Interviewer: The surface this antibody Fv covers spans helices, strands and loops, mixing glutamates and arginines with nonpolar patches. It belongs to a GAF domain-containing protein from Streptomyces.

The target is: MHDVMAARHRAVLERLEAELSGGRALQGIPAVKEALAEGRVETLLLAADRSGDPVLFASRRDPRALGTEPAALGGDTAAFSAPAAPLLLRSAVLGGASFTEILPPMRCTDGVAALLRY

The starting design is: VH: EVQLVQSGAEVKKPGESLKISCKGSGYTDDFHSDGWVRQMPGKGLEWMGDIFPYSSRAYYSEKFKVQVTISADKSISTAYLQWSSLKASDTAMYYCARAPVGYRGAYTYWGQGTLVTVSS VL: DIVMTQTPLSLSVTPGQPASISCRSSQSLVNYNGNTFLHWYLQKPGQSPQLLIYEVSNRFEGVPDRFSGSGSGTDFTLKISRVEAEDVGVYYCMQSYNRRRTFGQGTKVEIK

Backbone model:
Amino acid sequence: MHDVMAARHRAVLERLEAELSGGRALQGIPAVKEALAEGRVETLLLAADRSGDPVLFASRRDPRALGTEPAALGGDTAAFSAPAAPLLLRSAVLGGASFTEILPPMRCTDGVAALLRY
Amino acid sequence: EVQLVQSGAEVKKPGESLKISCKGSGYTDDFHSDGWVRQMPGKGLEWMGDIFPYSSRAYYSEKFKVQVTISADKSISTAYLQWSSLKASDTAMYYCARAPVGYRGAYTYWGQGTLVTVSS
Amino acid sequence: DIVMTQTPLSLSVTPGQPASISCRSSQSLVNYNGNTFLHWYLQKPGQSPQLLIYEVSNRFEGVPDRFSGSGSGTDFTLKISRVEAEDVGVYYCMQSYNRRRTFGQGTKVEIK
């Protein structure tokens, strides 16, 4: 059991590295947020260490709405802010994406990456 | 059942602007893109571009990216195709189509088409 | 953009006989998890296109089982086991790799 899960985790990380060069993966909050809103994320990857996690803006009324600034939500009165990782994960769950952690020594921009459905 | 209803046929002169629409109804899938496909008289299908309504991000064929603007208003479930200055060579049938993300980009629903005729 | 090439461009078939249409892509349509981004449409005379087959071999709802798709990588085939009068029209393959799309030129199928 443990060997199967460790091999599966390594396989995901190897795919991420390969697919970043091939354009089927993204890294960084701006790109990943956009792909989540489009429903294109198959696997969301988050760094385990979230110290310094930036703030994103979300809507209680439209759970797919995410922005780096309040203005990105078009004046939504139900807007709120929270750390990026929980909001990205919430969006991933809405789109049926799976989740995995990025473990050292592997790194990505903003501690966030995605493998894409297409 | 999803239905895509397009705006009616247009007869225009060269140089005029035009915005045609595609309204979805009966839709329950929140994750999709809406595409525009041109068919010139007697010719095949040409992909013009797609838009993801939630991001408002449009993806264009290289051939069309400077010729048209694709937009959407998700609040009324409507996608748009727009020209700032029509040419006679824009005379064609224009289809909208919907690609739910679960079908790997296949267009599962198609509008009835909008015939655009541009002539002097 | 990925180029899609169909052969033949026109096909005349005796009713009840099989038909086969080939589609070739300029690059592989397979992604990292094995999904293949190749689809088939039929446009009957005077109608909008309709989806027949998605992801190489999956028949869309309501499509008769005489239609089948196969292929891998860059080479794909649509087969009609017994052509009927209602099958006349233009058949298109389409790729959807990387959010972009390209149609083949179309294959016109007629009854002899």

Designer: Every structure and outcome here is predicted, and none is measured. H: and L: mark the binder's heavy and light chains, while target residues have no prefix. Numbering is sequential along each chain.

Interviewer: Round 1 combines H:F52I, H:S55D and L:R99Y. H:F52 touches E38, R40 and Y118, H:S55 hydrogen-bonds to E38, and L:R99 lies against R40 and Y118. Would this variant outcompete the start?

Designer: No, it is predicted to lose badly, and no reliable pose emerges. Aspartate beside E38 may be repelled, but the edits cannot be separated. The start remains the working design.

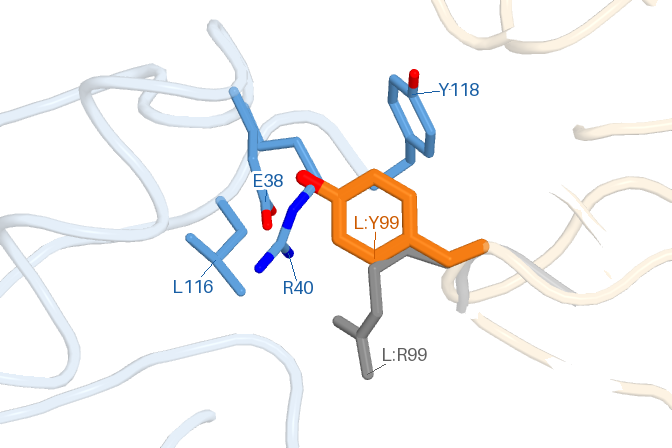
L:R99Y on the earlier pose near E38, R40 and Y118, with the old side chain gray, the new one orange and target residues blue. Only one of the repeated predictions is pictured each time, with dashes for its possible hydrogen bonds; the text follows the consensus of the predictions, so the two can differ.

Interviewer: Round 2 brings H:S55R, H:R57S and L:Y32H. H:S55 bonds to E38, H:R57 salt-bridges E34, and L:Y32 meets R15, E19, L115 and L116. What happens to binding?

Designer: Predicted binding deteriorates sharply. The binder's placement is uncertain, so contacts cannot explain why.

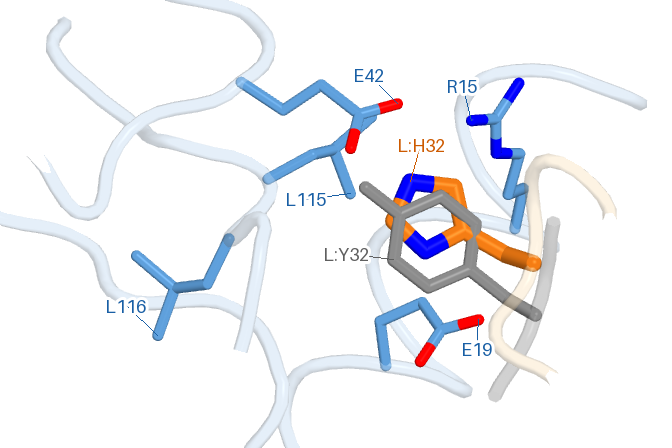
L:Y32H near R15, E19, L115 and L116.

Interviewer: Round 3 pairs H:S55T, at the E38 hydrogen bond, with L:R99L, against R40 and Y118. What is the impact on binding strength?

Designer: Computed strength increases greatly, and this becomes the working design. Threonine keeps the bond and also reaches E34. Leucine keeps both contacts without holding a positive charge beside R40, which plausibly relieves repulsion, though either edit could contribute.

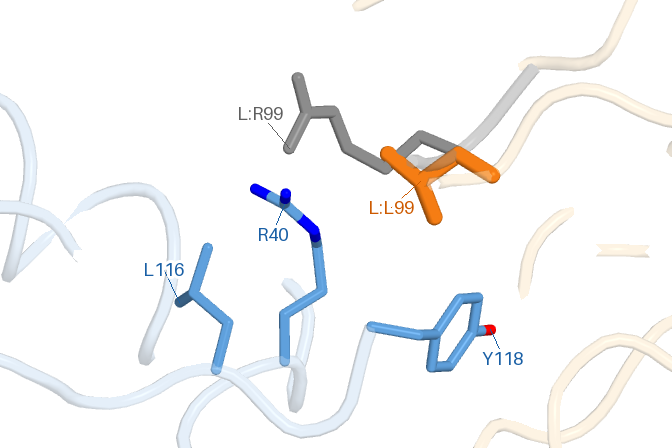
L:R99L near R40, L116 and Y118.

Interviewer: Round 4 has H:Y54Q and L:N98T. H:Y54 now rests against A37, D62 and R64, hydrogen-bonding to D62 and the A65 backbone. L:N98 grazes R24. Which way does binding go?

Designer: It is expected to go far down. Glutamine only brushes A37, threonine finds no lasting partner, and H:F31 loses L94. Losing the well-connected tyrosine seems the likelier cause.

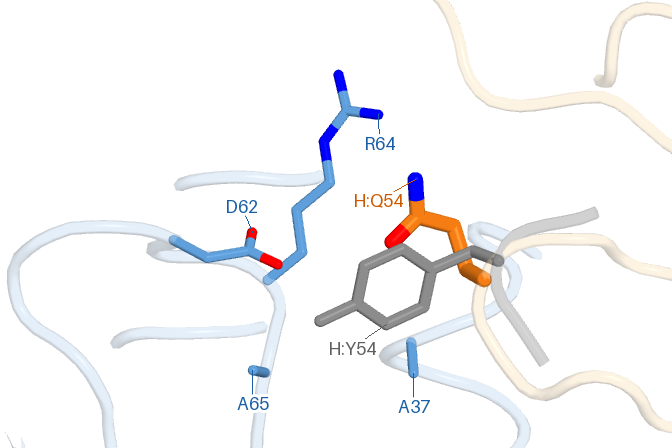
H:Y54Q near A37, D62, R64 and A65.

Interviewer: Round 5 is H:F31L alone. The phenylalanine nestles among A37, E38, G39, R64, L94 and G95. Would leucine outcompete it?

Designer: No, it is predicted to lose. Leucine retains only R64, and H:V101 loses Y118, although H:Y59 gains a hydrogen bond to E38. The broad ring apparently fills this site better.

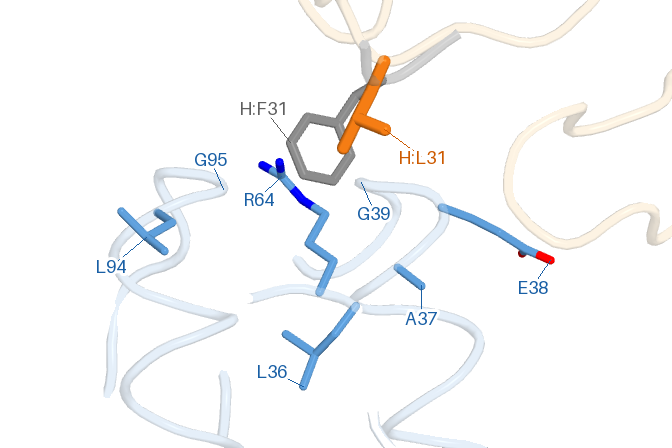
H:F31L near A37, G39, R64 and L94.

Interviewer: In round 6, H:F52H changes a contact with E38 and R40, and H:V101I one with G39 and Y118. What happens when the binder carries both?

Designer: Modelled binding deteriorates severely, leaving no dependable pose. A more polar ring or the extra bulk near Y118 might be responsible.

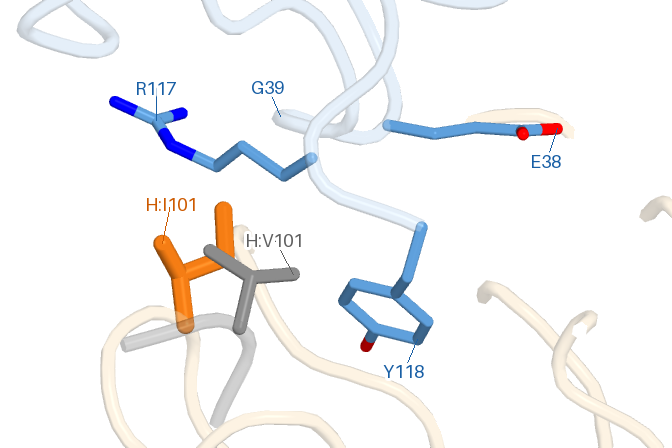
H:V101I on the earlier pose near G39 and Y118.

Interviewer: Round 7 is H:R57K. The arginine currently touches E34, salt-bridges E38 and sits near R40. How is binding strength affected?

Designer: Predicted strength decreases greatly. The binder shifts, lysine meets E17 instead, H:F31 loses A37, and H:Y54 loses its bond to A65. Charge alone seems insufficient, so arginine's reach and flat, hydrogen-bonding tip probably matter.

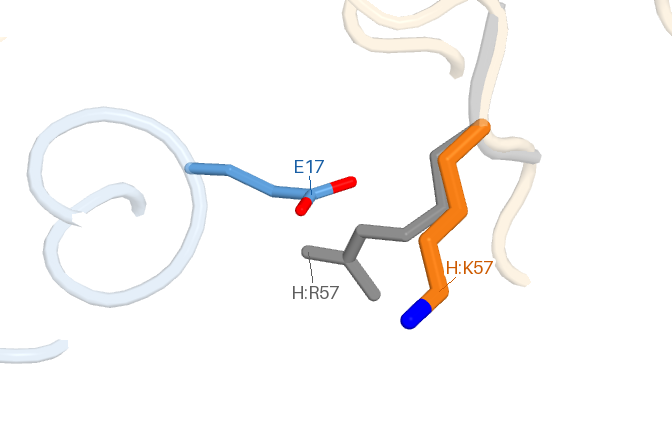
H:R57K near E17, with the old binder laid onto the new pose.

Interviewer: Round 8, L:F37Y, adds a hydroxyl to a ring resting against Y118. Where does binding go?

Designer: It is expected to go up, and the edit joins the working design. Tyrosine keeps Y118, contacts R117 and hydrogen-bonds to its backbone. The hydroxyl likely adds an anchor without sacrificing the ring's fit.

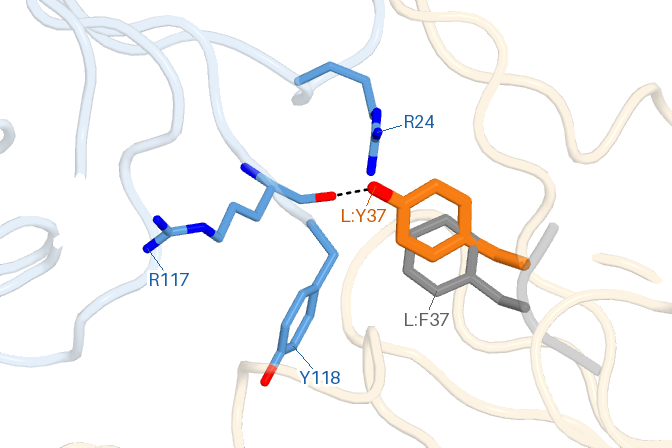
L:F37Y near R24, R117 and Y118.

Interviewer: Round 9 combines H:Y59I and L:L99T. H:Y59 hydrogen-bonds to E38, and L:L99 touches R40 and Y118. Would this outcompete the working design?

Designer: No, the prediction puts it behind. Isoleucine makes no stable contact, and threonine keeps only Y118. Those losses apparently outweigh new polar links from H:R57 to E34 and L:N98 to R24.

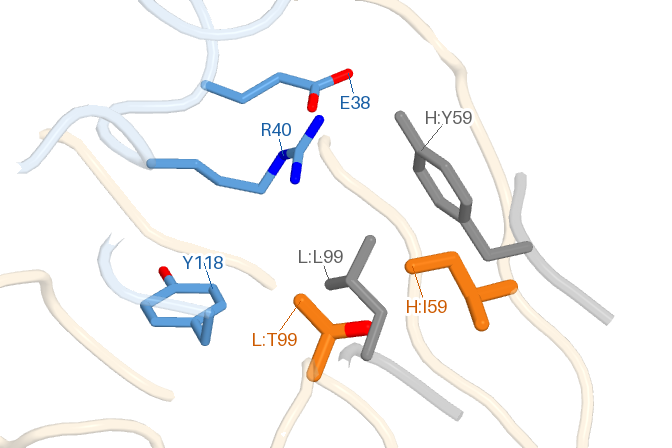
L:L99T and H:Y59I near E38, R40 and Y118.

Interviewer: Round 10 has L:N33R and L:Y37E. L:N33 hydrogen-bonds to E42, while L:Y37 holds R117 and Y118. What happens to binding?

Designer: Computed binding deteriorates steeply. The new arginine salt-bridges E42, but glutamate scarcely reaches R117 and Y118, the pose moves, and H:R104 loses its bridge to E42. Removing the ring may be the main cost.

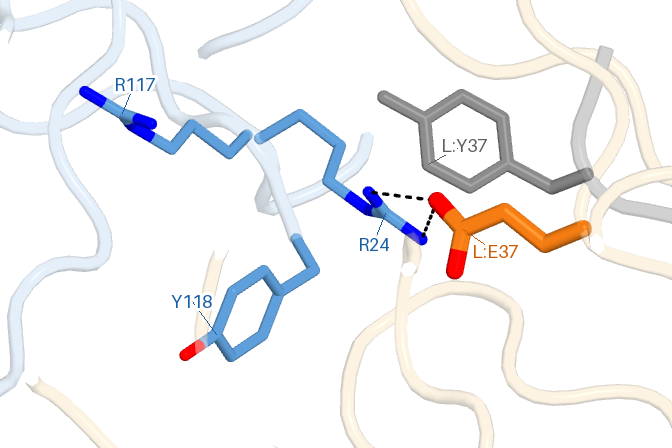
L:Y37E near R24, R117 and Y118.

Interviewer: Round 11, H:F31G with H:Y54T, replaces both rings that meet A37 and R64. What is the impact?

Designer: Modelled binding strength decreases. Glycine just skims R64, while threonine hydrogen-bonds to the A37 backbone. H:F52 regains Y118 and H:K74 salt-bridges D62, perhaps cushioning the loss of aromatic surface.

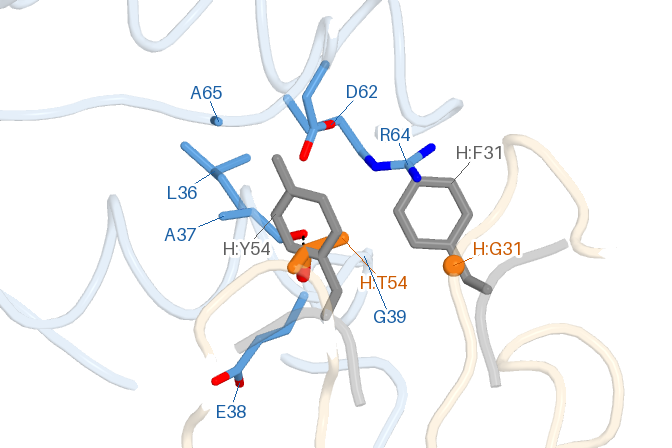
H:F31G and H:Y54T near A37, D62 and R64.

Interviewer: Round 12 pairs H:R57H with L:Y32L. H:R57 engages E34 and E38. L:Y32 touches R15, E19, E42 and L115, with a backbone hydrogen bond to R15. Does binding move?

Designer: It is predicted to go far down, with no trustworthy pose. Both replacements are shorter and may miss their partners.

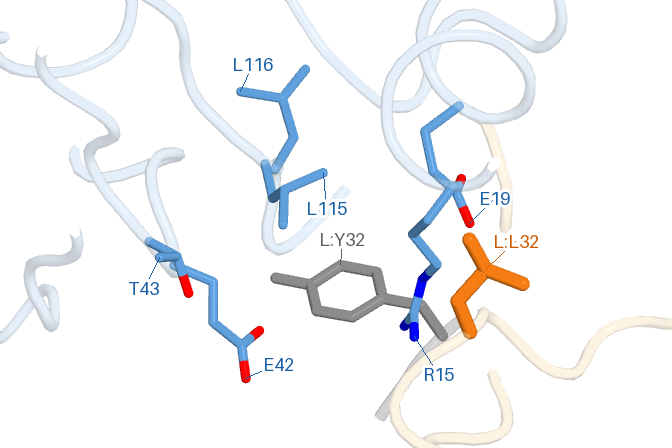
L:Y32L on the earlier pose near R15, E19, E42 and L115.

Interviewer: Round 13 brings H:T55H, L:Y97Q and L:L99D. H:T55 bonds to E38, L:Y97 lies against R24 with a backbone hydrogen bond, and L:L99 meets R40 and Y118. Would this variant win the target?

Designer: No, it is expected to lose heavily, and its placement is unresolved. Crowding near E38 or charging a nonpolar contact could hurt, but neither is isolated.

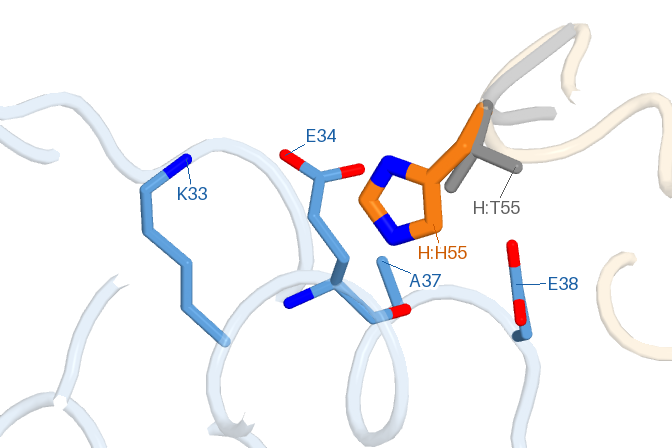
H:T55H on the earlier pose near E34, A37 and E38.

Interviewer: Round 14 has H:V101A, H:G105R and L:Y32M. H:V101 touches G39 and Y118, H:G105 grazes Y118, and L:Y32 covers the patch around R15 and L115. What becomes of binding?

Designer: Predicted binding deteriorates greatly. Without a credible pose, disturbed packing around Y118 or L115 is only a guess.

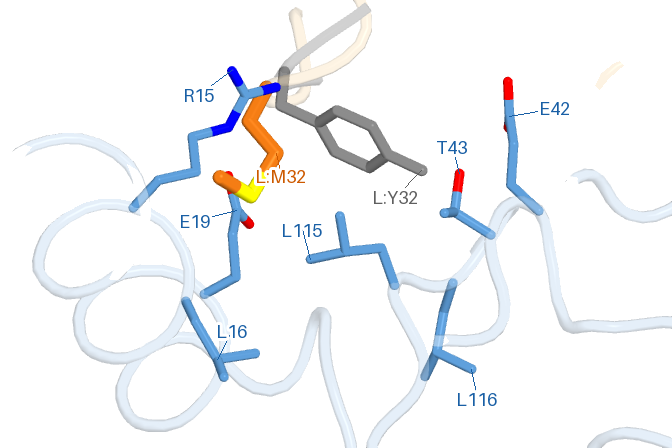
L:Y32M on the earlier pose near R15, E19, E42 and L115.

Interviewer: Round 15 combines H:G102R, L:N31D and L:N33R. H:G102 has no consistent contact, L:N31 brushes R24 and R117, and L:N33 bonds to E42. What is the effect on strength?

Designer: Computed binding strength increases, and all three enter the working design. L:D31 salt-bridges R24 and L:R33 salt-bridges E42, while H:R102 finds no regular partner. H:Y59 also settles against E38, and L:Y32 hydrogen-bonds to T43. Matching charges plausibly helps, but no edit earns sole credit, and L:N33R also appears in round 10's losing variant.

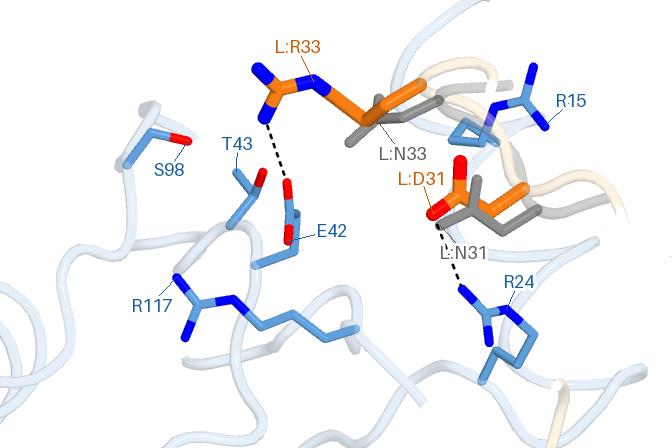
L:N33R and L:N31D near R24, E42 and R117.

Interviewer: Round 16 has H:D30N, H:F31P and L:R33L. H:D30 skims R64, H:F31 fills its site between A37, R64 and L94, and L:R33 pairs with E42. Which way does binding go?

Designer: It is expected to go down. Asparagine has no firm contact, proline keeps only G39, and leucine touches E42 without a salt bridge. Lost packing and lost charge pairing may both count.

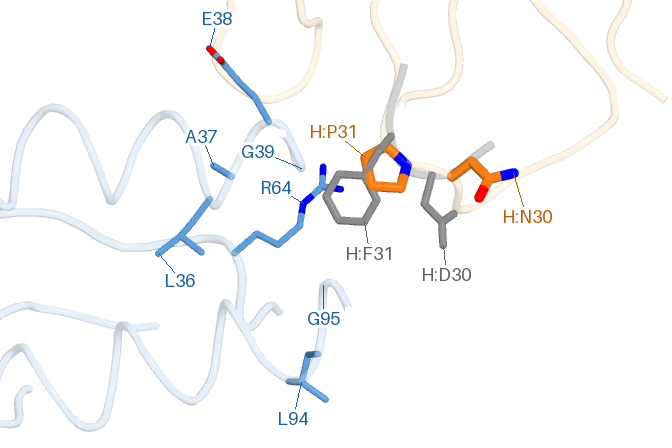
H:F31P and H:D30N near A37, G39, R64 and L94.

Interviewer: Round 17 pairs H:F52R with L:Y32D. H:F52 lies against E38 and R40, while L:Y32 touches R15, E42 and L115 and bonds to T43. Would this outcompete the working design?

Designer: No, it is predicted to lose by a wide margin, without a well-defined pose. Charged side chains may be poor substitutes for rings that span both acidic and basic neighbours.

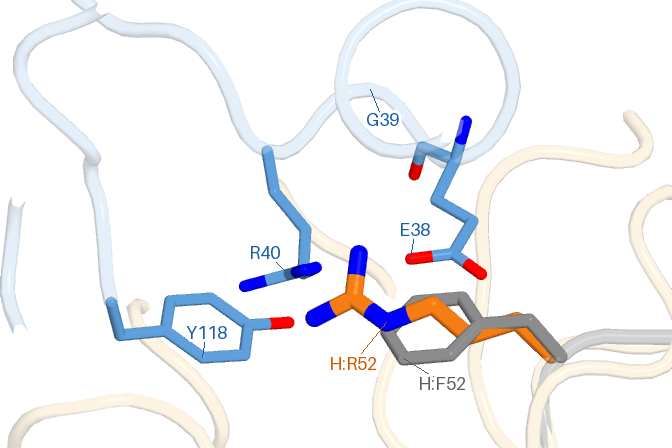
H:F52R on the earlier pose near E38, R40 and Y118.

Interviewer: Which design ranks highest overall?

Designer: The working design from round 15, predicted to bind far better than the start. It carries H:S55T, H:G102R, L:N31D, L:N33R, L:F37Y and L:R99L.

Its sequence is: VH: EVQLVQSGAEVKKPGESLKISCKGSGYTDDFHSDGWVRQMPGKGLEWMGDIFPYTSRAYYSEKFKVQVTISADKSISTAYLQWSSLKASDTAMYYCARAPVRYRGAYTYWGQGTLVTVSS VL: DIVMTQTPLSLSVTPGQPASISCRSSQSLVDYRGNTYLHWYLQKPGQSPQLLIYEVSNRFEGVPDRFSGSGSGTDFTLKISRVEAEDVGVYYCMQSYNLRRTFGQGTKVEIK

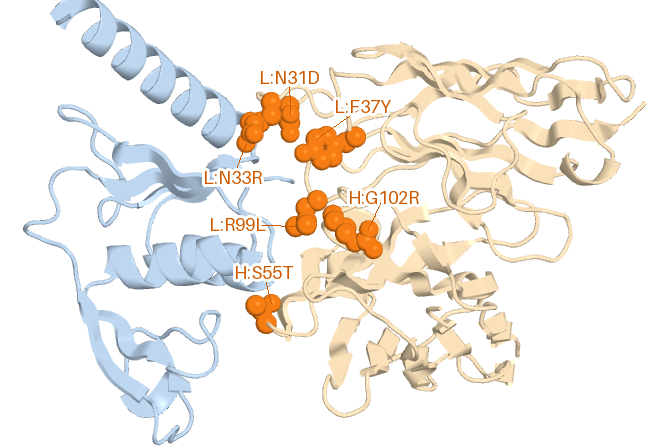
The final complex, with the target pale blue, the binder pale orange and side chains that differ from the start as orange spheres.

Interviewer: What does this target want from a binder?

Designer: The predictions favor aromatic rings supported by well-placed polar groups. Single edits give the clearest evidence: phenylalanine at H:31 between A37, R64 and L94, arginine at H:57 beside E34 and E38, and tyrosine at L:37 against Y118 and the R117 backbone.

Combined edits suggest a small hydrogen-bonding threonine at H:55 for E38, uncharged leucine at L:99 beside R40, aspartate at L:31 for R24, and arginine at L:33 for E42. They also favor keeping the rings of H:F52 and H:Y59 by E38, H:Y54 by D62 and R64, and L:Y32 by R15, along with H:V101 against Y118, although none of these is varied alone.

The predictions argue against stripping out those rings, adding like charges beside E38 or R40, and assuming that a conservative swap is safe, since even lysine for H:R57 fares far worse.